# Antibody substitutions against Streptomyces ribosome hibernation promoting factor

An arginine midway along a basic helical stretch marked this site on the target, ribosome hibernation promoting factor from Streptomyces. The starting antibody Fv met it with acidic and aromatic side chains. Nothing was assayed; all structures and effects on binding were computed predictions.

Target sequence: MDYTLDGENVEITDALRAWVGEKLDTLNAGLATDTLSAQVTLKAEGSEHHALGILWVDGVELSAVPAVGPDVHVAVNRLVDKLSAQLRRHTQRMYGRPK

Starting Fv: VH: EVQLVESGGGLVQPGGSLRLSCAASGFTFSNHDMNWVRQAPGKGLEWVGEILVKLQKYTTHYAESVKGRFTISRDDSKNSLYLQMNSLKTEDTAVYYCARDAFDYKLFTEGEGGMDPWGQGTTVTVSS VL: DIVMTQTPLSLSVTPGQPASISCKSSQSLEYDYGIDLLNWVLQKPGQSPQRLIYEASKRASGVPDRFSGSGSGTDFTLKISRVEAEDVGVYYCMQDKSLPTFGQGTKLEIK

Structure prediction before any mutation:
């Protein structure tokens, strides 16, 4: 899927980018159909790592989703879990309800 | 404590109108979709309709049996859910419950699902 | 609409014995990420309904672990490992994959 990844006080290494990309791709693999893209920002603040994600589903921007963890990998895993829940709710309400 | 309290039930003649209210407390009301569910005397549960959060433009959906006669609304500033019932029929006689969709649009945690909590219900009797 | 069919409609159980309730849907309740959008609700005598299980197998907070949900697709089961007097009431399955619909209910009584 198409995504952007930026860091504040976090070095975005090739390994980190590949790993984040792999995690984000699990969101797309769980969908039956749709155009999905994401914007992810990582930030280190003291001992906390923050991840912020925004999904775009068929051109619709969803609410920004924050996650926090003791390291960047935990923060991204928590972010992906929350994005999965957000995406599931969106598709359930938008496509699971007859009009 | 998370709580829902319905009010406004009563006796009404066929063809009449009635407005139910549901007061919410103990949670962020604006983060949750809301439902009305009814139970006719001696019968099972029947979903009536829903209203989504502001982020979903307060979209409403209704069961076919009430579509066109019932209107769901909410006032997030008052933590209140409403059901306007028009053109009432005897088959609308039931206890009416409000029920919160458990999914929190702010938290997104663990894909909470189903309806929780439910209110105590308010009784609507449509009789000549 | 998705039709939900429960069996049995009535169940009488000796305290301490297990109970099992079946729920079948007219369409698959599986949604994105392989999640089954099936819920179990209990209405105790004279009380409002209360959530027991969501997503087929996840217990709601405060629900005893003697309650368990299982199944996928169109076939679901609620089990009570050891029935207690406080478990009496009517059990409903409910789907929210589409416009929510309930099963007919299963009345659980103590022998």
């Amino acid at each position: 899927m198409d995504y952007t990844l930026d860091g504040e006080n976090v070095e975005i290494t090739d390994a980190l980018r590949a790993w984040v990309g792999e995690k984000l791709d699990t969101l797309n693999a769980g969908l039956a159909t749709d155009t999905l893209s994401a914007q992810v920002t990582l930030k280190a603040e003291g001992s906390e790592h923050h991840a912020l994600g925004i999904l775009w589903v068929d051109g619709v921007e969803l609410s920004a989703v924050p996650a926090v963890g003791p390291d960047v990998h935990v923060a991204v895993n928590r972010l992906v879990d929350k994005l999965s829940a957000q995406l599931r709710r969106h598709t359930q309400r938008m496509y699971g309800r007859p009009k | 404590e998370v709580q829902l309290v319905e009010s406004g039930g009563g006796l009404v003649q066929p063809g009449g109108s009635l407005r139910l209210s549901c007061a919410a407390s103990g949670f962020t009301f604006s983060n949750h979709d809301m439902n009305w569910v009814r139970q006719a005397p001696g019968k099972g549960l029947e979903w009536v309709g829903e209203i989504l959060v502001k982020l979903q433009k307060y979209t409403t959906h209704y069961a076919e049996s009430v579509k066109g006669r019932f209107t769901i609304s909410r006032d997030d500033s008052k933590n209140s859910l409403y059901l306007q019932m028009n053109s009432l029929k005897t088959e609308d006689t039931a206890v009416y419950y409000c029920a919160r969709d458990a999914f929190d649009y702010k938290l997104f945690t663990e894909g909470e699902g189903g309806m929780d909590p439910w209110g105590q219900g308010t009784t609507v009797t449509v009789s000549s | 609409d998705i039709v939900m069919t429960q069996t049995p409609l009535s169940l009488s159980v000796t305290p301490g014995q297990p109970a099992s309730i079946s729920c079948k849907s007219s369409q698959s309740l599986e949604y994105d990420y392989g999640i089954d959008l099936l819920n179990w609700v209990l209405q105790k005598p004279g009380q409002s309904p209360q959530r027991l299980i969501y997503e087929a197998s996840k217990r709601a907070s405060g629900v005893p672990d003697r309650f368990s949900g299982s199944g996928s697709g169109t076939d679901f089961t609620l089990k009570i490992s050891r029935v207690e007097a406080e478990d009496v009431g009517v059990y409903y399955c409910m789907q929210d994959k589409s416009l929510p619909t309930f099963g007919q209910g299963t009345k659980l009584e103590i022998k």

HC and LC denote the binder's heavy and light chains, each numbered sequentially. Every mutant was made from, and compared with, the best design so far, called the parent.

## Asparagine in place of LC Leu37

LC Leu37, in CDR-L1, rested against target Gln92. Per the prediction, asparagine appeared to be neutral, and the parent was kept. The amide hydrogen-bonded to Gln92, perhaps offsetting the lost packing, while LC Ser98 lost its bond to the target Gly96 backbone.

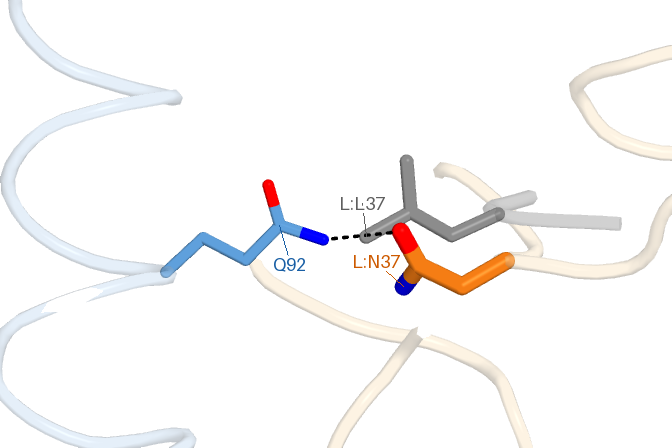
Asparagine in place of LC Leu37 beside target Gln92, with the old side chain gray, the new one orange and the target blue. The close-ups each come from a single predicted structure, whose polar contacts are dashed; some don't hold up in repeat predictions, and the text doesn't count them.

## Glycine in place of LC Tyr33

LC Tyr33, in CDR-L1, touched target Leu27, Gly30 and Arg88 and hydrogen-bonded to the Leu27 backbone. According to the prediction, glycine made the binder no better or worse at holding the target, and it was not retained. Glycine made no lasting contact and some others loosened, though new packing of LC Asp32 against target Arg88 may have compensated.

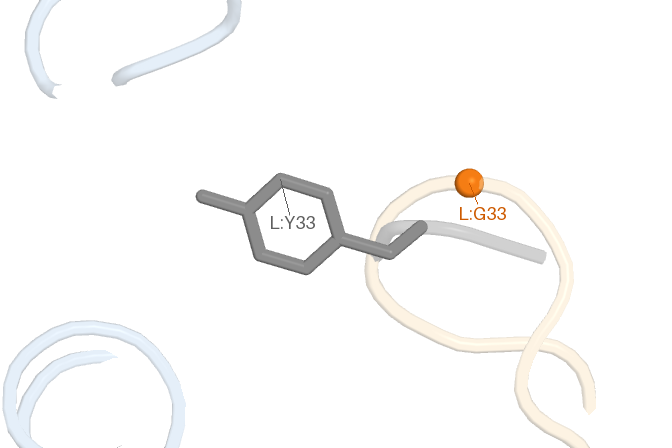
Glycine in place of LC Tyr33, with the parent overlaid on the mutant's pose.

## Glutamine in place of LC Leu99

LC Leu99, in CDR-L3, lay against target Pro98. Glutamine was predicted to destabilize the complex and was dropped. The mutant could not be placed reliably, but a polar amide plausibly suited the proline ring less well.

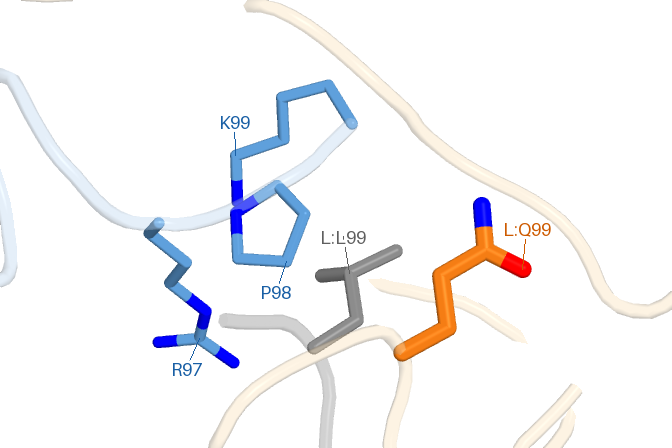
Glutamine in place of LC Leu99, with target Arg97, Pro98 and Lys99.

## Proline in place of HC Tyr105

HC Tyr105, in CDR-H3, leaned on target Arg89. The proline mutant was predicted to associate far less readily than the parent, which stood. Its binding geometry was uncertain; losing the aromatic ring or constraining the backbone could have been responsible.

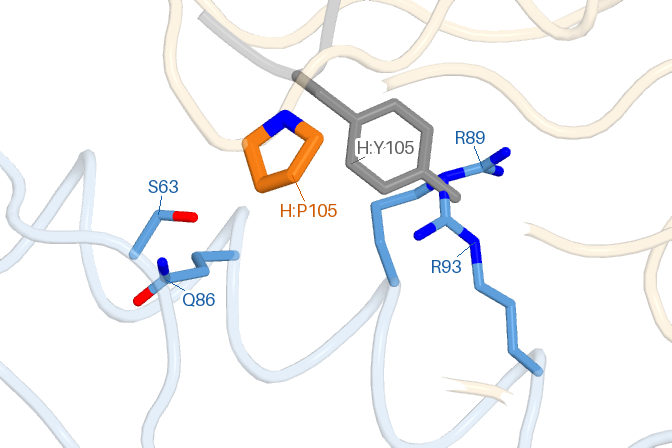
Proline in place of HC Tyr105, with target Ser63, Gln86, Arg89 and Arg93.

## Leucine in place of HC Phe103

HC Phe103, in CDR-H3, covered target Ala85 and Arg89. In the model, leucine rendered the binder far less sticky toward the target and was discarded. No dependable arrangement emerged. Hydrophobicity alone seemed insufficient, perhaps because arginine packs well against a flat ring.

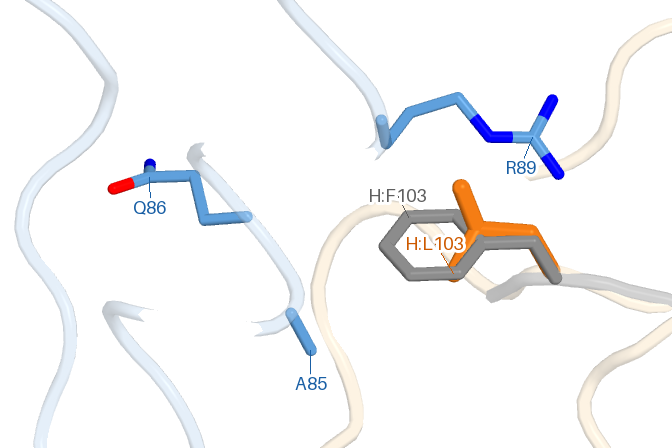
Leucine in place of HC Phe103, overlaid on the parent's pose, with target Ala85, Gln86 and Arg89.

## Asparagine in place of HC Asp101

HC Asp101, in CDR-H3, formed salt bridges with target Arg89 and Arg93. On this prediction, asparagine would make binding far weaker, so aspartate stayed. The new contacts could not be assigned with confidence, but the similar size of the two side chains pointed to lost charge as the cause.

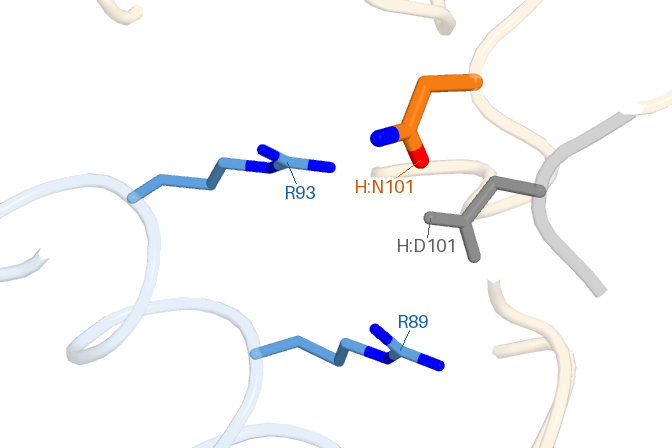
Asparagine in place of HC Asp101, with target Arg89 and Arg93.

## Tyrosine in place of HC Gln56

HC Gln56, in CDR-H2, only grazed target His90 and Met94. Per the model, tyrosine appeared to boost binding, and this mutant became the parent. Tyrosine packed against both residues and hydrogen-bonded to His90, probably filling space that glutamine had left open.

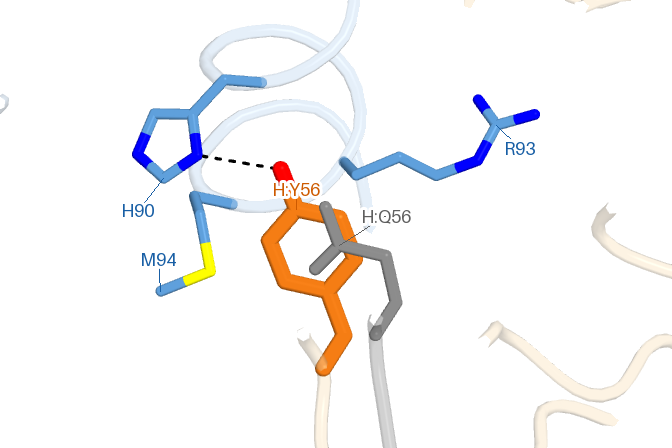
Tyrosine in place of HC Gln56, with target His90, Arg93 and Met94.

## Aspartate in place of HC Leu107 and proline in place of HC Phe108

In CDR-H3, HC Leu107 had no consistent target partner, while HC Phe108 touched target Val65, Lys82 and Gln86. According to the prediction, the pair of substitutions made the binder far better at holding the target, and both were carried forward.

HC Asp107 packed against target Val65 and formed a salt bridge with Lys82, and HC Pro108 sat against target Ala64, Lys82 and Gln86. Elsewhere, HC Leu55 reached target Val60, while HC Lys106 and the HC Tyr105 backbone hydrogen-bonded to target Ser63 and Gln86, respectively. Charge pairing and a stiffer loop may both have helped, but neither substitution was tested alone.

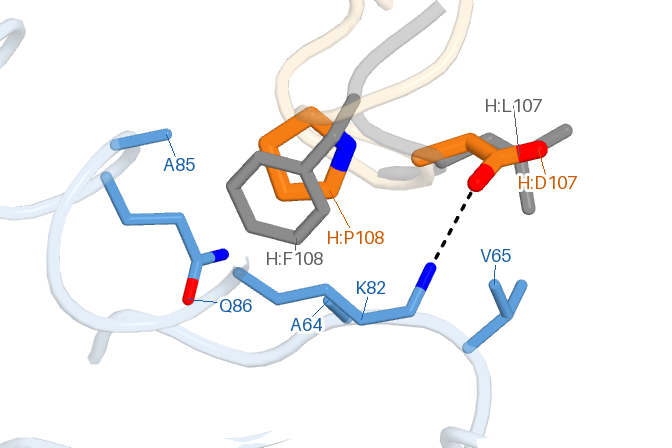
Aspartate and proline in place of HC Leu107 and Phe108, with target Ala64, Val65, Lys82 and Gln86.

## Aspartate in place of HC Pro108

HC Pro108 nestled against target Ala64, Lys82 and Gln86. The computed outcome of aspartate was a less stable complex, so proline remained. Aspartate merely brushed Lys82 and Gln86, and HC Asp107 lost its salt bridge, although HC His61 gained a bond to the target Pro98 backbone. Proline may have served both to pack and to orient its neighbor.

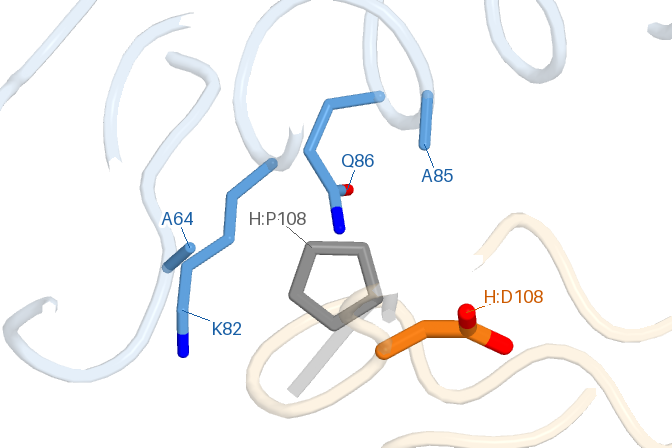
Aspartate in place of HC Pro108, with target Ala64, Lys82, Ala85 and Gln86.

## Glutamate in place of HC Phe103

In this parent, HC Phe103 contacted target Ala85, Gln86 and Arg89. The glutamate mutant was expected to associate far less readily and was set aside. Glutamate kept only the Arg89 packing, and HC Pro108 lost touch with target Ala64. Together with the leucine result, this suggested that the broad ring mattered more than charge or simple hydrophobicity.

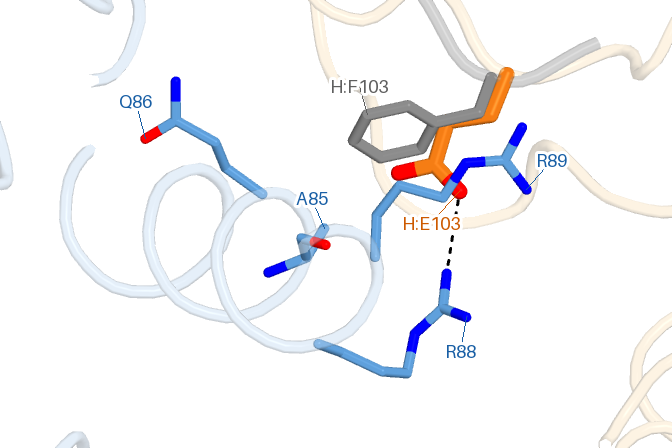
Glutamate in place of HC Phe103, with target Ala85, Gln86, Arg88 and Arg89.

## Leucine in place of LC Asp32

LC Asp32, in CDR-L1, had no persistent target contact in this parent. Leucine rendered the modelled binder stickier toward the target and was carried forward. It packed against target Gly30, Leu31, Leu87 and Arg88, and its backbone hydrogen-bonded to Arg88. LC Tyr33 gained contacts with target Leu27 and Ser84, while HC Tyr105 lost its backbone bond to target Gln86. This largely nonpolar patch probably accepted leucine more easily than a carboxylate, which is costly to bury.

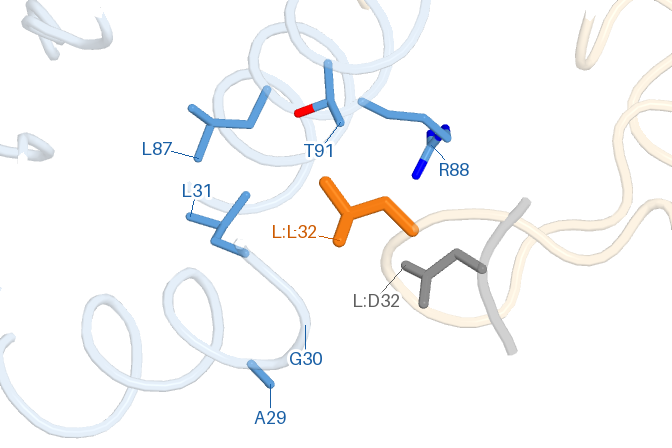
Leucine in place of LC Asp32, with target Gly30, Leu31, Leu87 and Arg88.

## Leucine in place of HC Asp33

HC Asp33, in CDR-H1, formed salt bridges with target Arg89 and Arg93. On this prediction, leucine would make binding far weaker, and it was rejected. Leucine packed against Arg93, and LC Tyr31 and Tyr33 gained contacts, but these apparently could not replace the charge pairing.

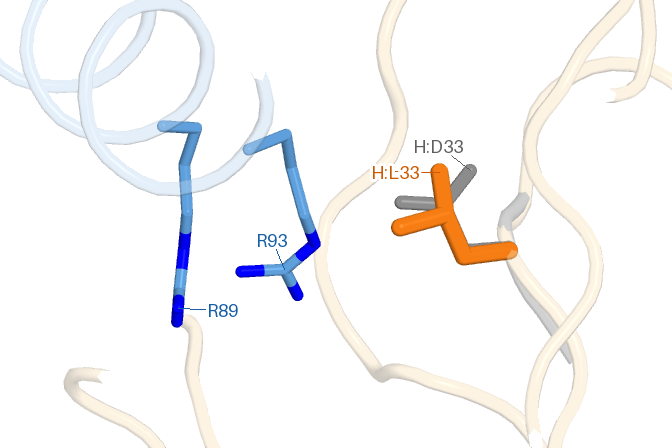
Leucine in place of HC Asp33, with target Arg89 and Arg93.

## Glutamate in place of LC Asp96

LC Asp96, in CDR-L3, hydrogen-bonded through its backbone to target Gln92. Per the calculation, glutamate appeared to be neutral, and the parent stood. The bond persisted, presumably because it did not depend on side-chain length.

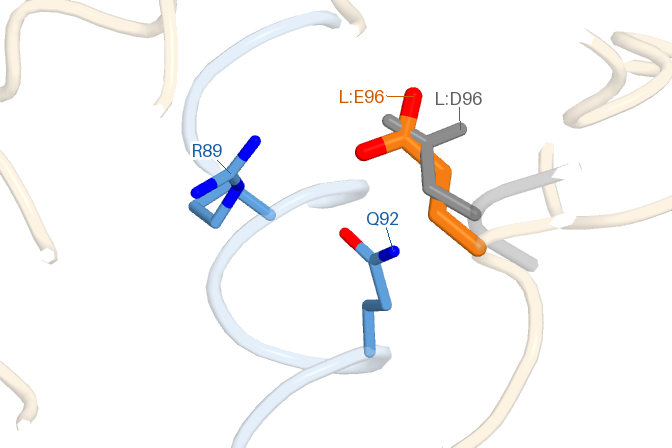
Glutamate in place of LC Asp96, with target Arg89 and Gln92.

## Glycine in place of HC Leu52

HC Leu52, in CDR-H2, lay along target Arg93. According to the prediction, glycine left the binder no better or worse at holding the target, and it was not adopted. Glycine hardly reached Arg93, which traded its salt bridge with HC Asp101 for one with HC Glu50 and gained contacts with HC Tyr56 and Thr59. That rearrangement may have balanced the loss.

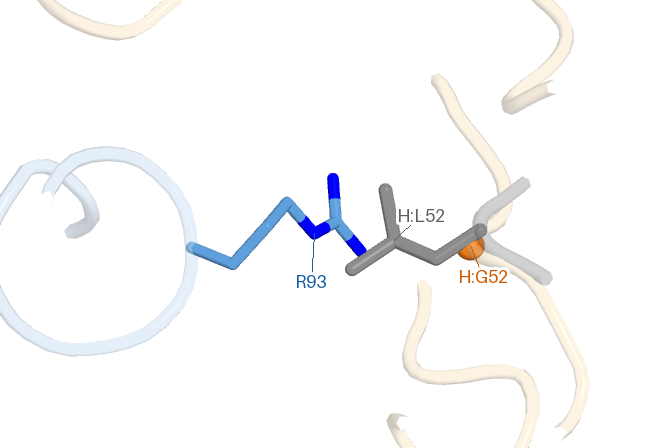
Glycine in place of HC Leu52, with target Arg93.

## Arginine in place of LC Ser98

LC Ser98, in CDR-L3, hydrogen-bonded to the target Gly96 backbone and, through its own backbone, to target Arg97. Arginine left the computed stability of the complex unchanged, and serine was kept. Only the Arg97 bond survived, suggesting that the hydroxyl contributed little.

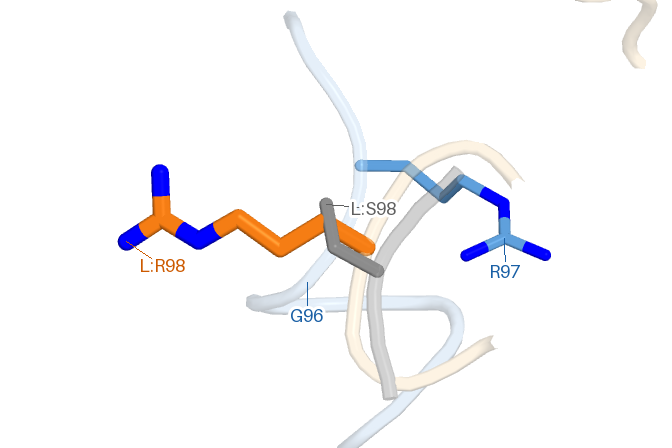
Arginine in place of LC Ser98, with target Gly96 and Arg97.

## Aspartate in place of HC Pro108 and leucine in place of LC Tyr31

HC Pro108 touched target Ala64, Lys82 and Gln86. LC Tyr31, in CDR-L1, packed against target Arg88, Thr91 and Gln92 and hydrogen-bonded to the backbone of the latter two. The double mutant was predicted to associate less readily than the parent and was not kept.

HC Asp108 only skimmed target Lys82 and Ala85, while LC Leu31 touched target Thr91 and Gln92 without the hydrogen bonds. Contacts gained elsewhere on HC apparently did not compensate. Aspartate alone had already weakened predicted binding in an earlier parent, so the leucine's effect remained unclear.

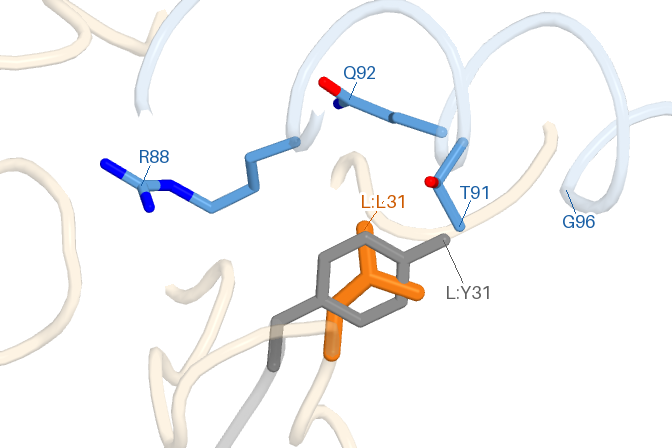
Leucine in place of LC Tyr31, with target Arg88, Thr91, Gln92 and Gly96.

## The resulting design

The best design carried tyrosine in place of HC Gln56, aspartate in place of HC Leu107, proline in place of HC Phe108 and leucine in place of LC Asp32. Its predicted binding was far better than that of the starting Fv, and its interface was modelled with confidence.

Final Fv: VH: EVQLVESGGGLVQPGGSLRLSCAASGFTFSNHDMNWVRQAPGKGLEWVGEILVKLYKYTTHYAESVKGRFTISRDDSKNSLYLQMNSLKTEDTAVYYCARDAFDYKDPTEGEGGMDPWGQGTTVTVSS VL: DIVMTQTPLSLSVTPGQPASISCKSSQSLEYLYGIDLLNWVLQKPGQSPQRLIYEASKRASGVPDRFSGSGSGTDFTLKISRVEAEDVGVYYCMQDKSLPTFGQGTKLEIK

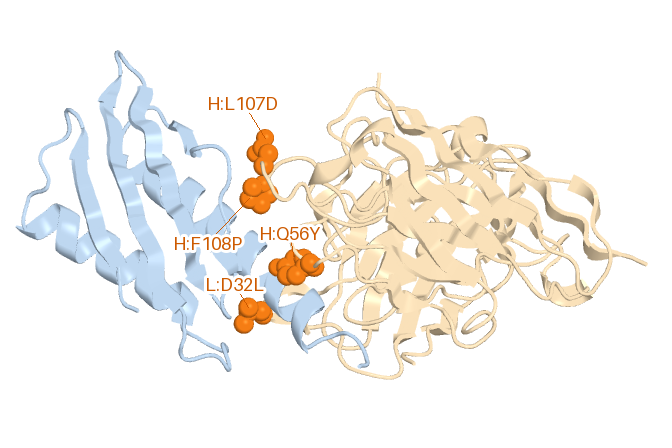
The whole final complex, with the target pale blue, the binder pale orange and side chains that differ from the start as orange spheres.

## What the predictions favored

The predictions favored acids at HC 33 and 101 facing target Arg89 and Arg93, with aromatic rings at HC 103 and 105 against Arg89. Around that core, they preferred tyrosine at HC 56 for target His90 and Met94, aspartate and proline together at HC 107 and 108 near target Lys82, and leucine at both LC 32, beside target Leu31 and Leu87, and LC 99, beside target Pro98.

LC 33, 37, 96 and 98 and HC 52 each tolerated the one substitution tried. The changes to avoid were neutralizing either core acid, replacing the HC 103 ring with leucine or glutamate, and placing proline at HC 105, aspartate at HC 108 or glutamine at LC 99.